How does a small helical protein hold a surface crowded with long, charged side chains? This site on bacterial arsenate reductase (glutaredoxin) mixes arginines, lysine and glutamates with a few nonpolar residues, and a binder must make up for the water it displaces from them. All structures and effects on binding described here come from computer prediction, not from measurement.

Target sequence: MNLIYYHNPRCSKSRQGLQLLGETPVVIREYLKDPLDIDELKALFKSLSLKPIEVIRSKEAKALGLSNMTDDEWIKAISDHPILLERPIISNGSKALIGRPPELISDFIK

Starting binder, 84 residues: SEEEIVKRIIQLQDRLGRAYKDLLDYKRKEGPNSKSVKETERRIARLERLEAEAYRQLVAASGLPPEEDPEDFLNQVEKRIANQ

A model of the two together, with the target as the first chain:
């Protein structure tokens, strides 16, 4: 089974998405404790088919004074500050999505 | 105090994280309708009610506008406390 769930237990939407997985086998990655490196982030954004700017938590970026950055600079920033990554995310290795609203998690595993 | 409410929210969130992991494990091992699953769902419901109440108390105590994402609000309050 190739599912990875990028999880923040403090985030209610992340917990809700986790519950919607039901009995589906999934590897849970708590990315705040086990941050994604640059290569992992590049692969994740390719699976999402999104630019890094589309996956950034804008209020956290603003608090850090980050704006107007290239894709590579955003990827570096997320690797340094995992709090920047929108959550939750589910991936099967080829495709991924952001589970906001959490019901998208259920649709992904169908 | 704001600090006490923040600590309580963090503790509730830690307990919720563990309870959700237990729920997933029980569903896998025992099926979605087992006694363990139902008990864990009830515990999650209680903890989520307590988290929501603690969040409302923090909004009231801080005087800051609430955020759609409670984690963003919690970070805002923590930053304010750190600057005192």
């Amino acid at each position: 089974m190739n599912l990875i769930y990028y999880h923040n237990p403090r985030c209610s939407k992340s917990r809700q998405g986790l519950q919607l997985l039901g009995e589906t086998p999934v590897v849970i990655r708590e990315y705040l404790k086990d941050p994604l490196d640059i290569d992992e982030l590049k692969a994740l954004f390719k699976s999402l088919s999104l630019k890094p700017i589309e996956v950034i938590r804008s209020k956290e970026a603003k608090a850090l004074g980050l704006s107007n950055m290239t894709d590579d600079e955003w990827i570096k920033a997320i690797s340094d500050h995992p709090i920047l990554l929108e959550r939750p995310i589910i991936s099967n290795g080829s495709k991924a999505l952001i589970g906001r609203p959490p019901e998208l998690i259920s649709d992904f595993i169908k | 105090s704001e600090e006490e409410i923040v600590k309580r929210i963090i503790q509730l969130q830690d307990r919720l994280g563990r309870a959700y992991k237990d729920l997933l494990d029980y569903k896998r091992k025992e099926g979605p309708n087992s006694k363990s699953v139902k008990e864990t769902e009830r515990r999650i419901a209680r903890l989520e009610r307590l988290e929501a109440e603690a969040y409302r108390q923090l909004v009231a105590a801080s005087g800051l506008p609430p955020e759609e994402d409670p984690e963003d609000f919690l970070n805002q309050v923590e930053k304010r406390i750190a600057n005192q």

Each round is built on the working design, the best so far, and compared with it.

## Round 1: P32L

The binder's Pro32, in a loop, rests against the target's Glu23. What does P32L do?

Result: Predicted affinity is far lower, and the substitution is dropped. The model no longer places the binder with confidence, so there are no new contacts to read. Proline restricts the backbone and may be holding this loop in shape.

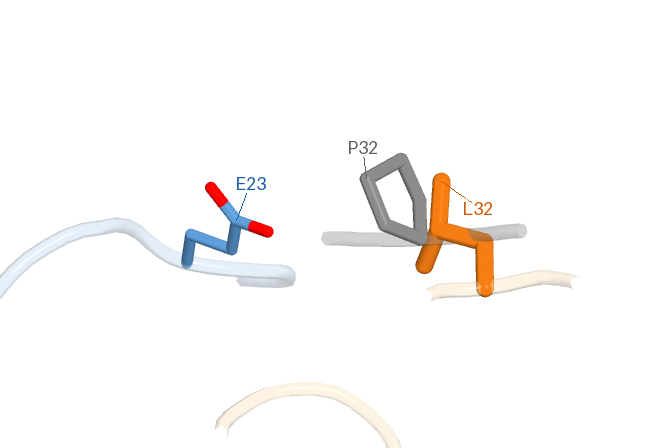
P32L beside target Glu23, with the old side chain gray, the new one orange and target residues blue. Each close-up shows one of several predicted models, with close polar atoms joined by dashes; a bond that most other predictions lack is treated as absent in the text.

## Round 2: E51D

Glu51, on the binder's second helix, forms a salt bridge with target Arg15. How does E51D, with the same charge on a shorter side chain, compare?

Result: It ranks far worse and is discarded. No reliable pose emerges. Aspartate is one methylene shorter and may fall short of Arg15, a loss this design seems unable to absorb.

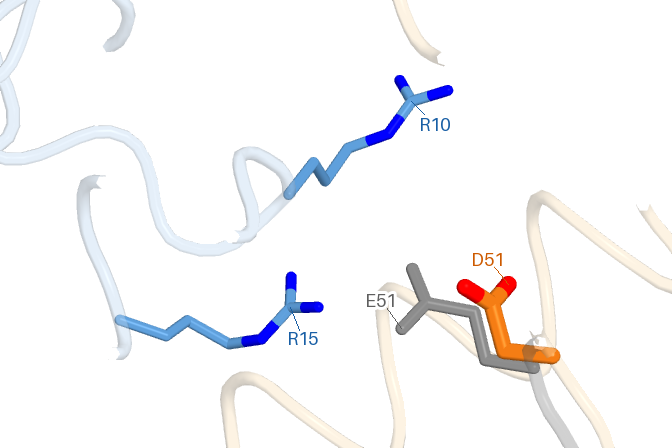
E51D with target Arg10 and Arg15.

## Round 3: L16P

Leu16, in the binder's first helix, lies against target Arg15. What follows from L16P?

Result: The substitution is expected to reduce affinity sharply, so leucine stays. The binding position becomes uncertain. Proline lacks the backbone NH that a helix uses for hydrogen bonding, and probably distorts the helix as well as removing leucine's contact.

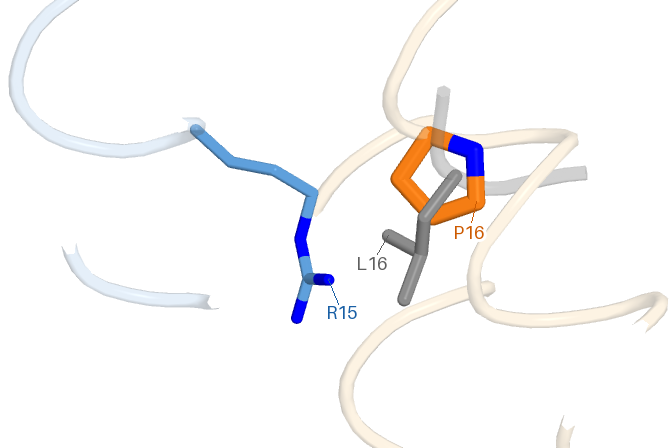
L16P next to target Arg15.

## Round 4: L16A and G17S

Beside that Leu16 contact with target Arg15, the binder's Gly17 grazes target Pro9 and Arg15. How do L16A and G17S fare together?

Result: The pair ranks far worse and is not kept. Again the model cannot settle on a pose. Alanine may offer too little surface, or serine may crowd a tight spot; the two effects cannot be separated.

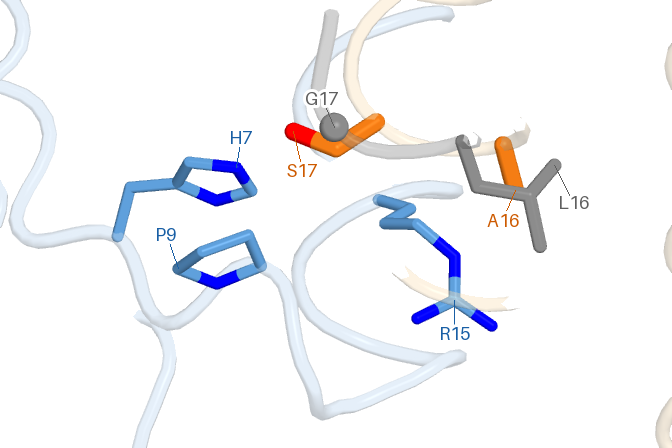
L16A and G17S with target His7, Pro9 and Arg15.

## Round 5: L24I

Leu24, further along the binder's first helix, only brushes target Leu18, Gly22 and Ile28. Does its isomer, through L24I, make a difference?

Result: Predicted affinity is about the same, and the working design stands. Ile24 packs against Leu18. Binder Glu71 and Lys79 pick up contacts with target Arg10 and Ala63, while Pro32 leaves Glu23. These shifts may simply balance out.

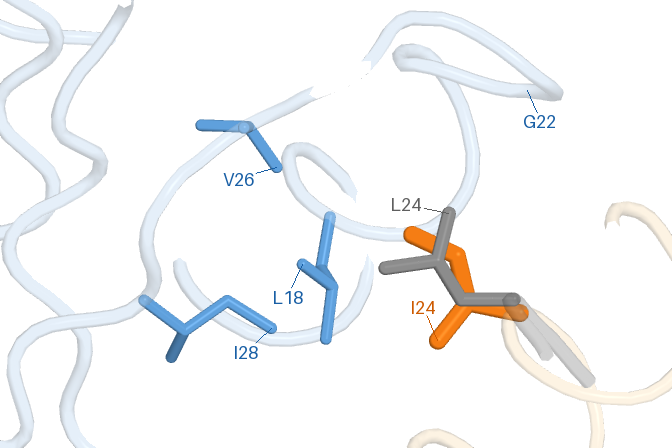
L24I among target Leu18, Gly22, Val26 and Ile28.

## Round 6: L16Q

What happens when L16Q puts a polar amide where the binder's leucine meets target Arg15?

Result: This is expected to reduce affinity greatly and is set aside. There is no dependable pose. Arginine has a hydrocarbon stem behind its charged tip, and a branched nonpolar neighbour probably suits it better than glutamine does.

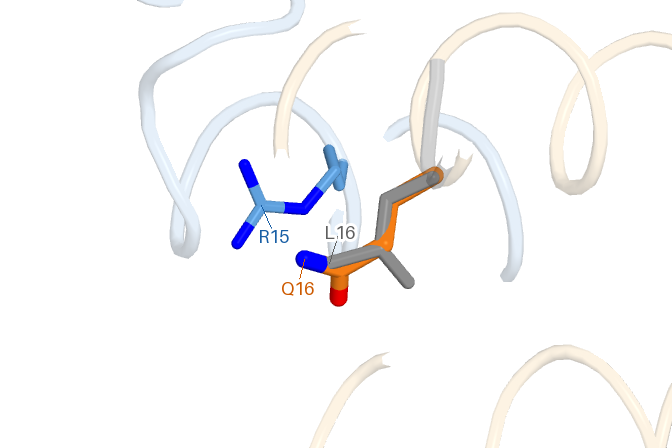
L16Q beside target Arg15.

## Round 7: I10Y

Ile10, early in the binder's first helix, leans on target Arg10. How does the aromatic ring of I10Y fare there?

Result: Predicted affinity is higher, and I10Y enters the working design. Tyr10 contacts the same arginine. Its ring may offer a broader surface or a cation–π interaction, though the contacts alone do not reveal the source of the gain.

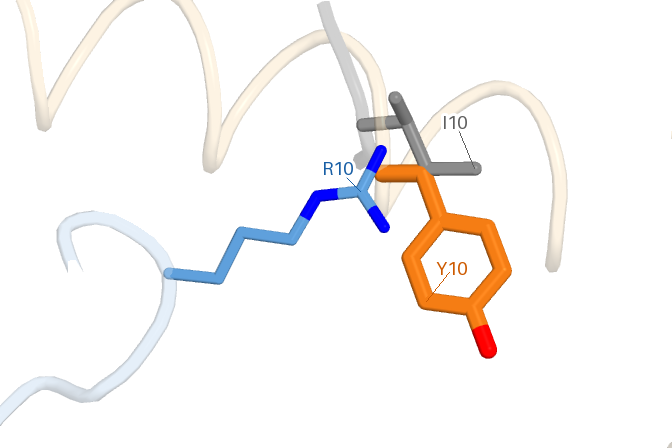
I10Y against target Arg10.

## Round 8: K79R

Lys79, on the binder's third helix, makes only glancing contact with target Ala63. What does K79R change?

Result: The variant ranks better and becomes the working design. Arg79 packs against Ala63, and binder Glu71 adds packing with target Arg57. Since the charge is unchanged, the benefit plausibly comes from arginine's longer reach and larger surface.

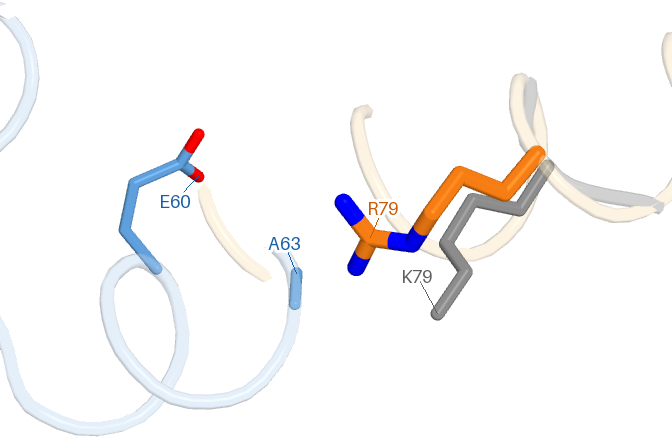
K79R near target Glu60 and Ala63.

## Round 9: L24I

The binder's Leu24 now lightly touches target Leu18 and Gly22. How does L24I behave with Tyr10 and Arg79 present?

Result: The ranking is essentially unchanged, so leucine remains. Ile24 again settles against Leu18, suggesting that either nonpolar shape serves this spot.

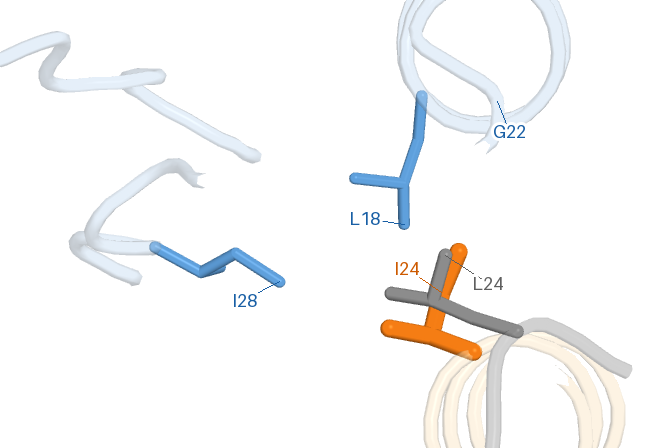
L24I with target Leu18, Gly22 and Ile28.

## Round 10: E71K

Glu71, on the binder's third helix, hydrogen-bonds to target Asn8, packs against Arg57 and forms salt bridges with Arg57 and Arg87. What comes of reversing its charge with E71K?

Result: Predicted affinity is much lower, and glutamate is retained. Lys71 keeps only a faint contact with Arg57, and a new contact between binder Arg28 and target Glu23 does not compensate. A positive charge near these arginines probably turns attraction into repulsion.

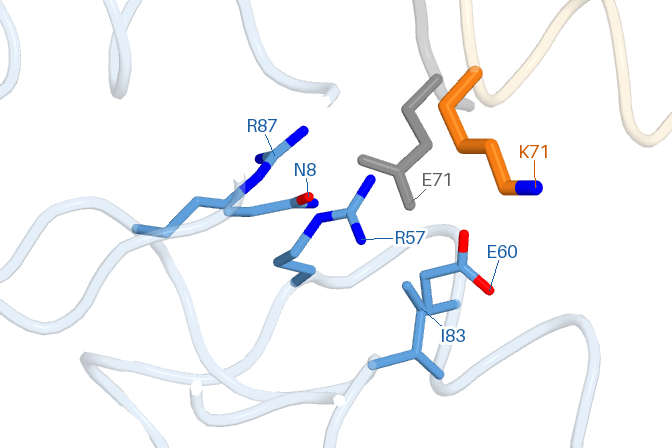
E71K with target Asn8, Arg57, Glu60, Ile83 and Arg87.

## Round 11: E51S

The binder's Glu51 still pairs with target Arg15. What is the effect of a small neutral side chain, E51S?

Result: It ranks far worse and goes no further. Ser51 has no lasting contact with the target. Binder Glu71 also stops packing on Arg57, while binder Asp69 is no longer near the like charge of target Glu86. The lost salt bridge is the likeliest cost at this stage.

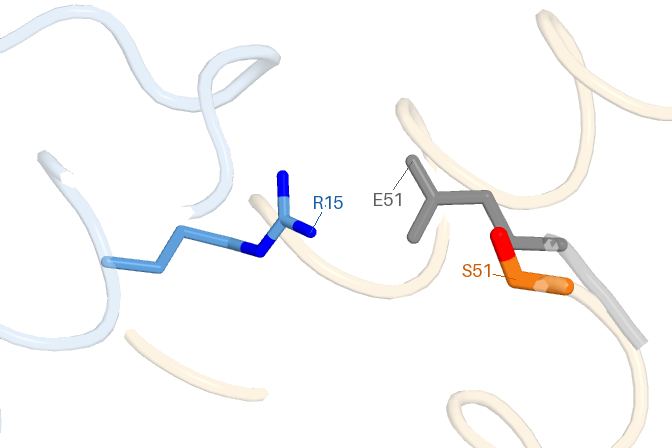
E51S near target Arg15.

## Round 12: Y20Q

Tyr20, on the binder's first helix, covers target Arg15 and Gln19. How does Y20Q compare?

Result: Y20Q is expected to reduce affinity and is left out. Gln20 hydrogen-bonds to the backbone of Arg15 and packs on Arg15 and Leu18, but gives up Gln19. Binder Leu23 also loses Gln19, and Glu71 its packing on Arg57. The new hydrogen bond apparently cannot replace the ring's broad coverage.

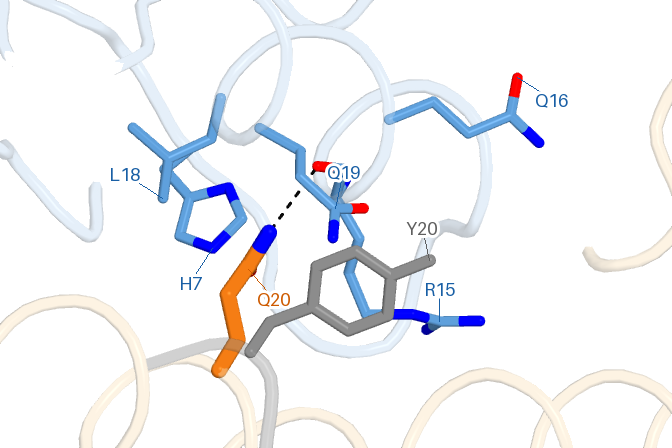
Y20Q with target His7, Arg15, Gln16, Leu18 and Gln19.

## Round 13: Q13N and L23F

On the binder's first helix, Gln13 lies against target Arg10 and Leu23 against target Gln19. What do Q13N and L23F do together?

Result: Predicted affinity is far lower, and neither is adopted. Asn13 still reaches Arg10, but Phe23 finds no stable partner. Binder Glu48 gains a salt bridge to Arg15, while Asp14 loses one to Arg10 and Glu71 loses its hold on Arg57. Such scattered changes suggest that the binder shifts, and either substitution could be responsible.

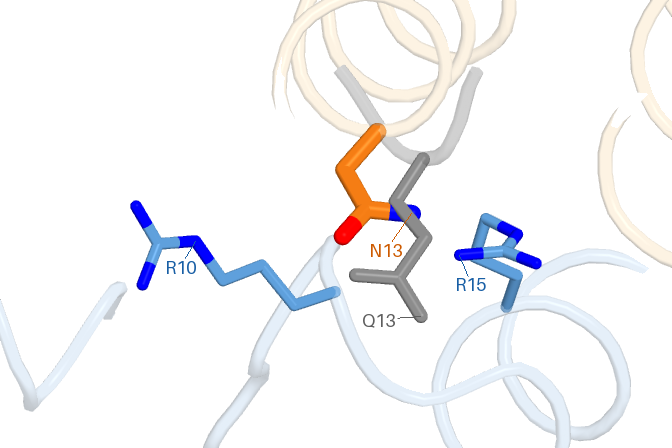
Q13N with target Arg10 and Arg15.

## Round 14: K21Y and D72T

Lys21, on the binder's first helix, has no consistent target contact. Asp72, on the third, forms a salt bridge with target Arg57 and packs on Lys59, but sits near the like charge of Glu60. What do K21Y and D72T bring about?

Result: Together they are expected to enhance affinity, and both join the working design. Tyr21 packs against target His7, Leu18 and Ile28 and hydrogen-bonds to Glu30. Thr72 hydrogen-bonds to Arg57 and Glu60 and packs on Lys59 and Glu60. Binder Arg28 gains contacts with Glu23 and the backbone of Gly22, while Glu71 stops packing on Arg57.

The ring may cover a largely nonpolar patch, and threonine's neutral hydroxyl may suit a spot between opposite charges. Neither is tested alone, so the credit belongs to the pair.

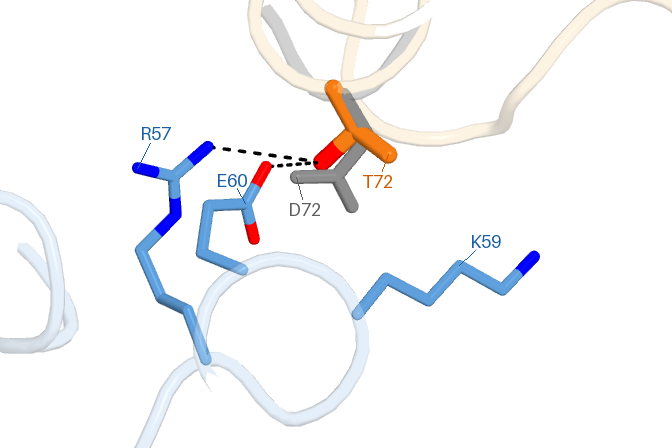
D72T with target Arg57, Lys59 and Glu60.

## Round 15: Q13R and E71K

Binder Gln13 rests on target Arg10, while binder Glu71 hydrogen-bonds to Asn8 and pairs with Arg87. How do Q13R and E71K fare?

Result: The variant ranks far worse and is dropped. Its placement on the target is uncertain. Both substitutions put positive charge near arginines, but E71K is already very costly alone in round 10, so the effect of Q13R remains unknown.

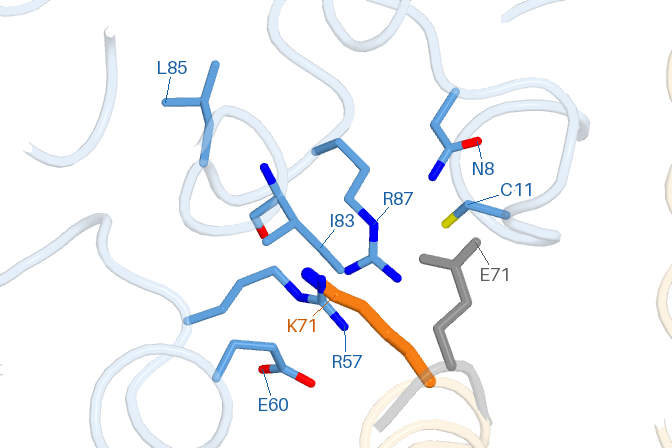
E71K, with the variant laid onto the earlier design's pose, beside target Asn8, Cys11, Arg57, Glu60, Ile83, Leu85 and Arg87.

## Round 16: L16V

The binder's Leu16 continues to press on target Arg15. What does the smaller side chain of L16V do?

Result: Predicted affinity barely moves, and Leu16 is kept. Val16 preserves the contact. Binder Gln13 gains a hydrogen bond to the backbone of Arg10 and Glu48 a salt bridge to Arg15, while Arg28 lets go of target Gly22, Glu23 and Thr24. Branched nonpolar character may be what matters, although the earlier variants here were made in the starting design, which may be less forgiving.

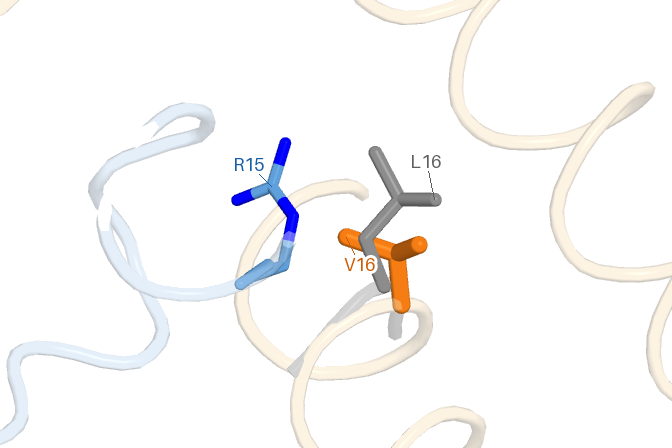
L16V against target Arg15.

## Round 17: E51D

Binder Glu51 retains its salt bridge to target Arg15. How does E51D fare in the present working design?

Result: It ranks about the same and is not taken forward. Asp51 makes no persistent target contact, and binder Arg28 loses its hydrogen bond to the backbone of Gly22. The contacts do not explain the contrast with rounds 2 and 11. Perhaps the interface gained since then makes the bridge dispensable, or the retained negative charge helps from a distance.

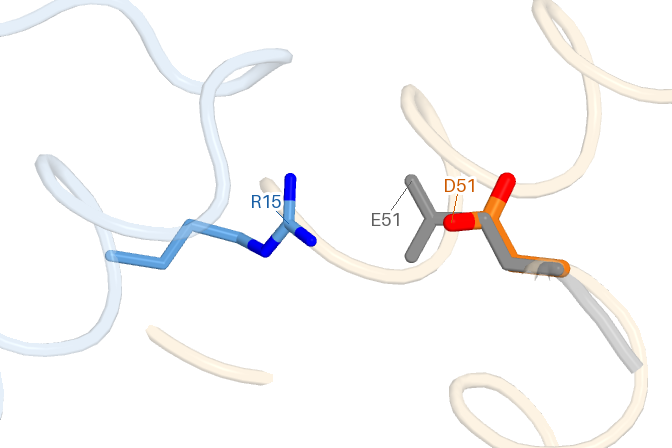
E51D near target Arg15.

## The resulting design

Which design comes out best? The one from round 14, carrying I10Y, K21Y, D72T and K79R. It ranks far better than the starting binder, and its interface is predicted with confidence.

Its sequence: SEEEIVKRIYQLQDRLGRAYYDLLDYKRKEGPNSKSVKETERRIARLERLEAEAYRQLVAASGLPPEEDPETFLNQVERRIANQ

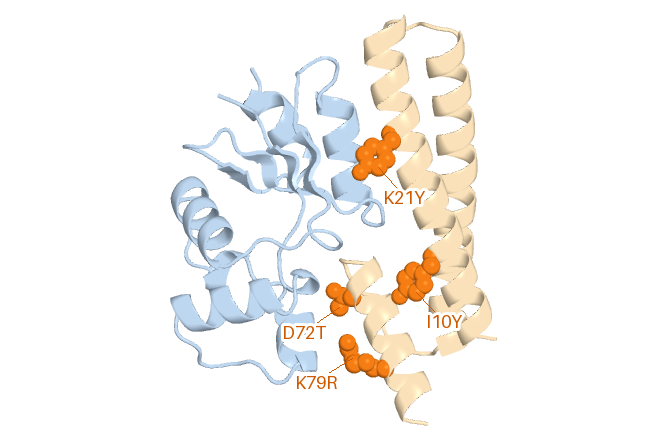
The whole final complex, with the target pale blue, the binder pale orange and side chains that differ from the start as orange spheres.

## What does this target want from a binder?

Along the binder's first helix, the predictions favor aromatic and nonpolar side chains: Tyr10 against target Arg10, leucine or valine at 16 against Arg15, Tyr20 across Arg15 and Gln19, and leucine or isoleucine at 24 against Leu18. Gln13, Asp14, Leu23 and Arg28 add supporting contacts. Tyr21 on the patch around target Ile28 and Thr72 between Arg57 and Glu60 are favored as a pair, and Arg79 is preferred to lysine beside Ala63.

The modelled interface also pairs acidic binder residues with the target's positive charges: Glu71 with Arg87, Asp69 with Arg57 and Arg87, Glu67 with Lys59, and Glu51 with Arg15. Glutamate is the safer choice at 51, since aspartate is tolerated only in the improved design.

The predictions disfavor lysine at binder position 71, serine at 51, proline or glutamine at 16, glutamine at 20 and leucine in place of Pro32. They also weigh against L16A with G17S and Q13N with L23F, though only as combinations.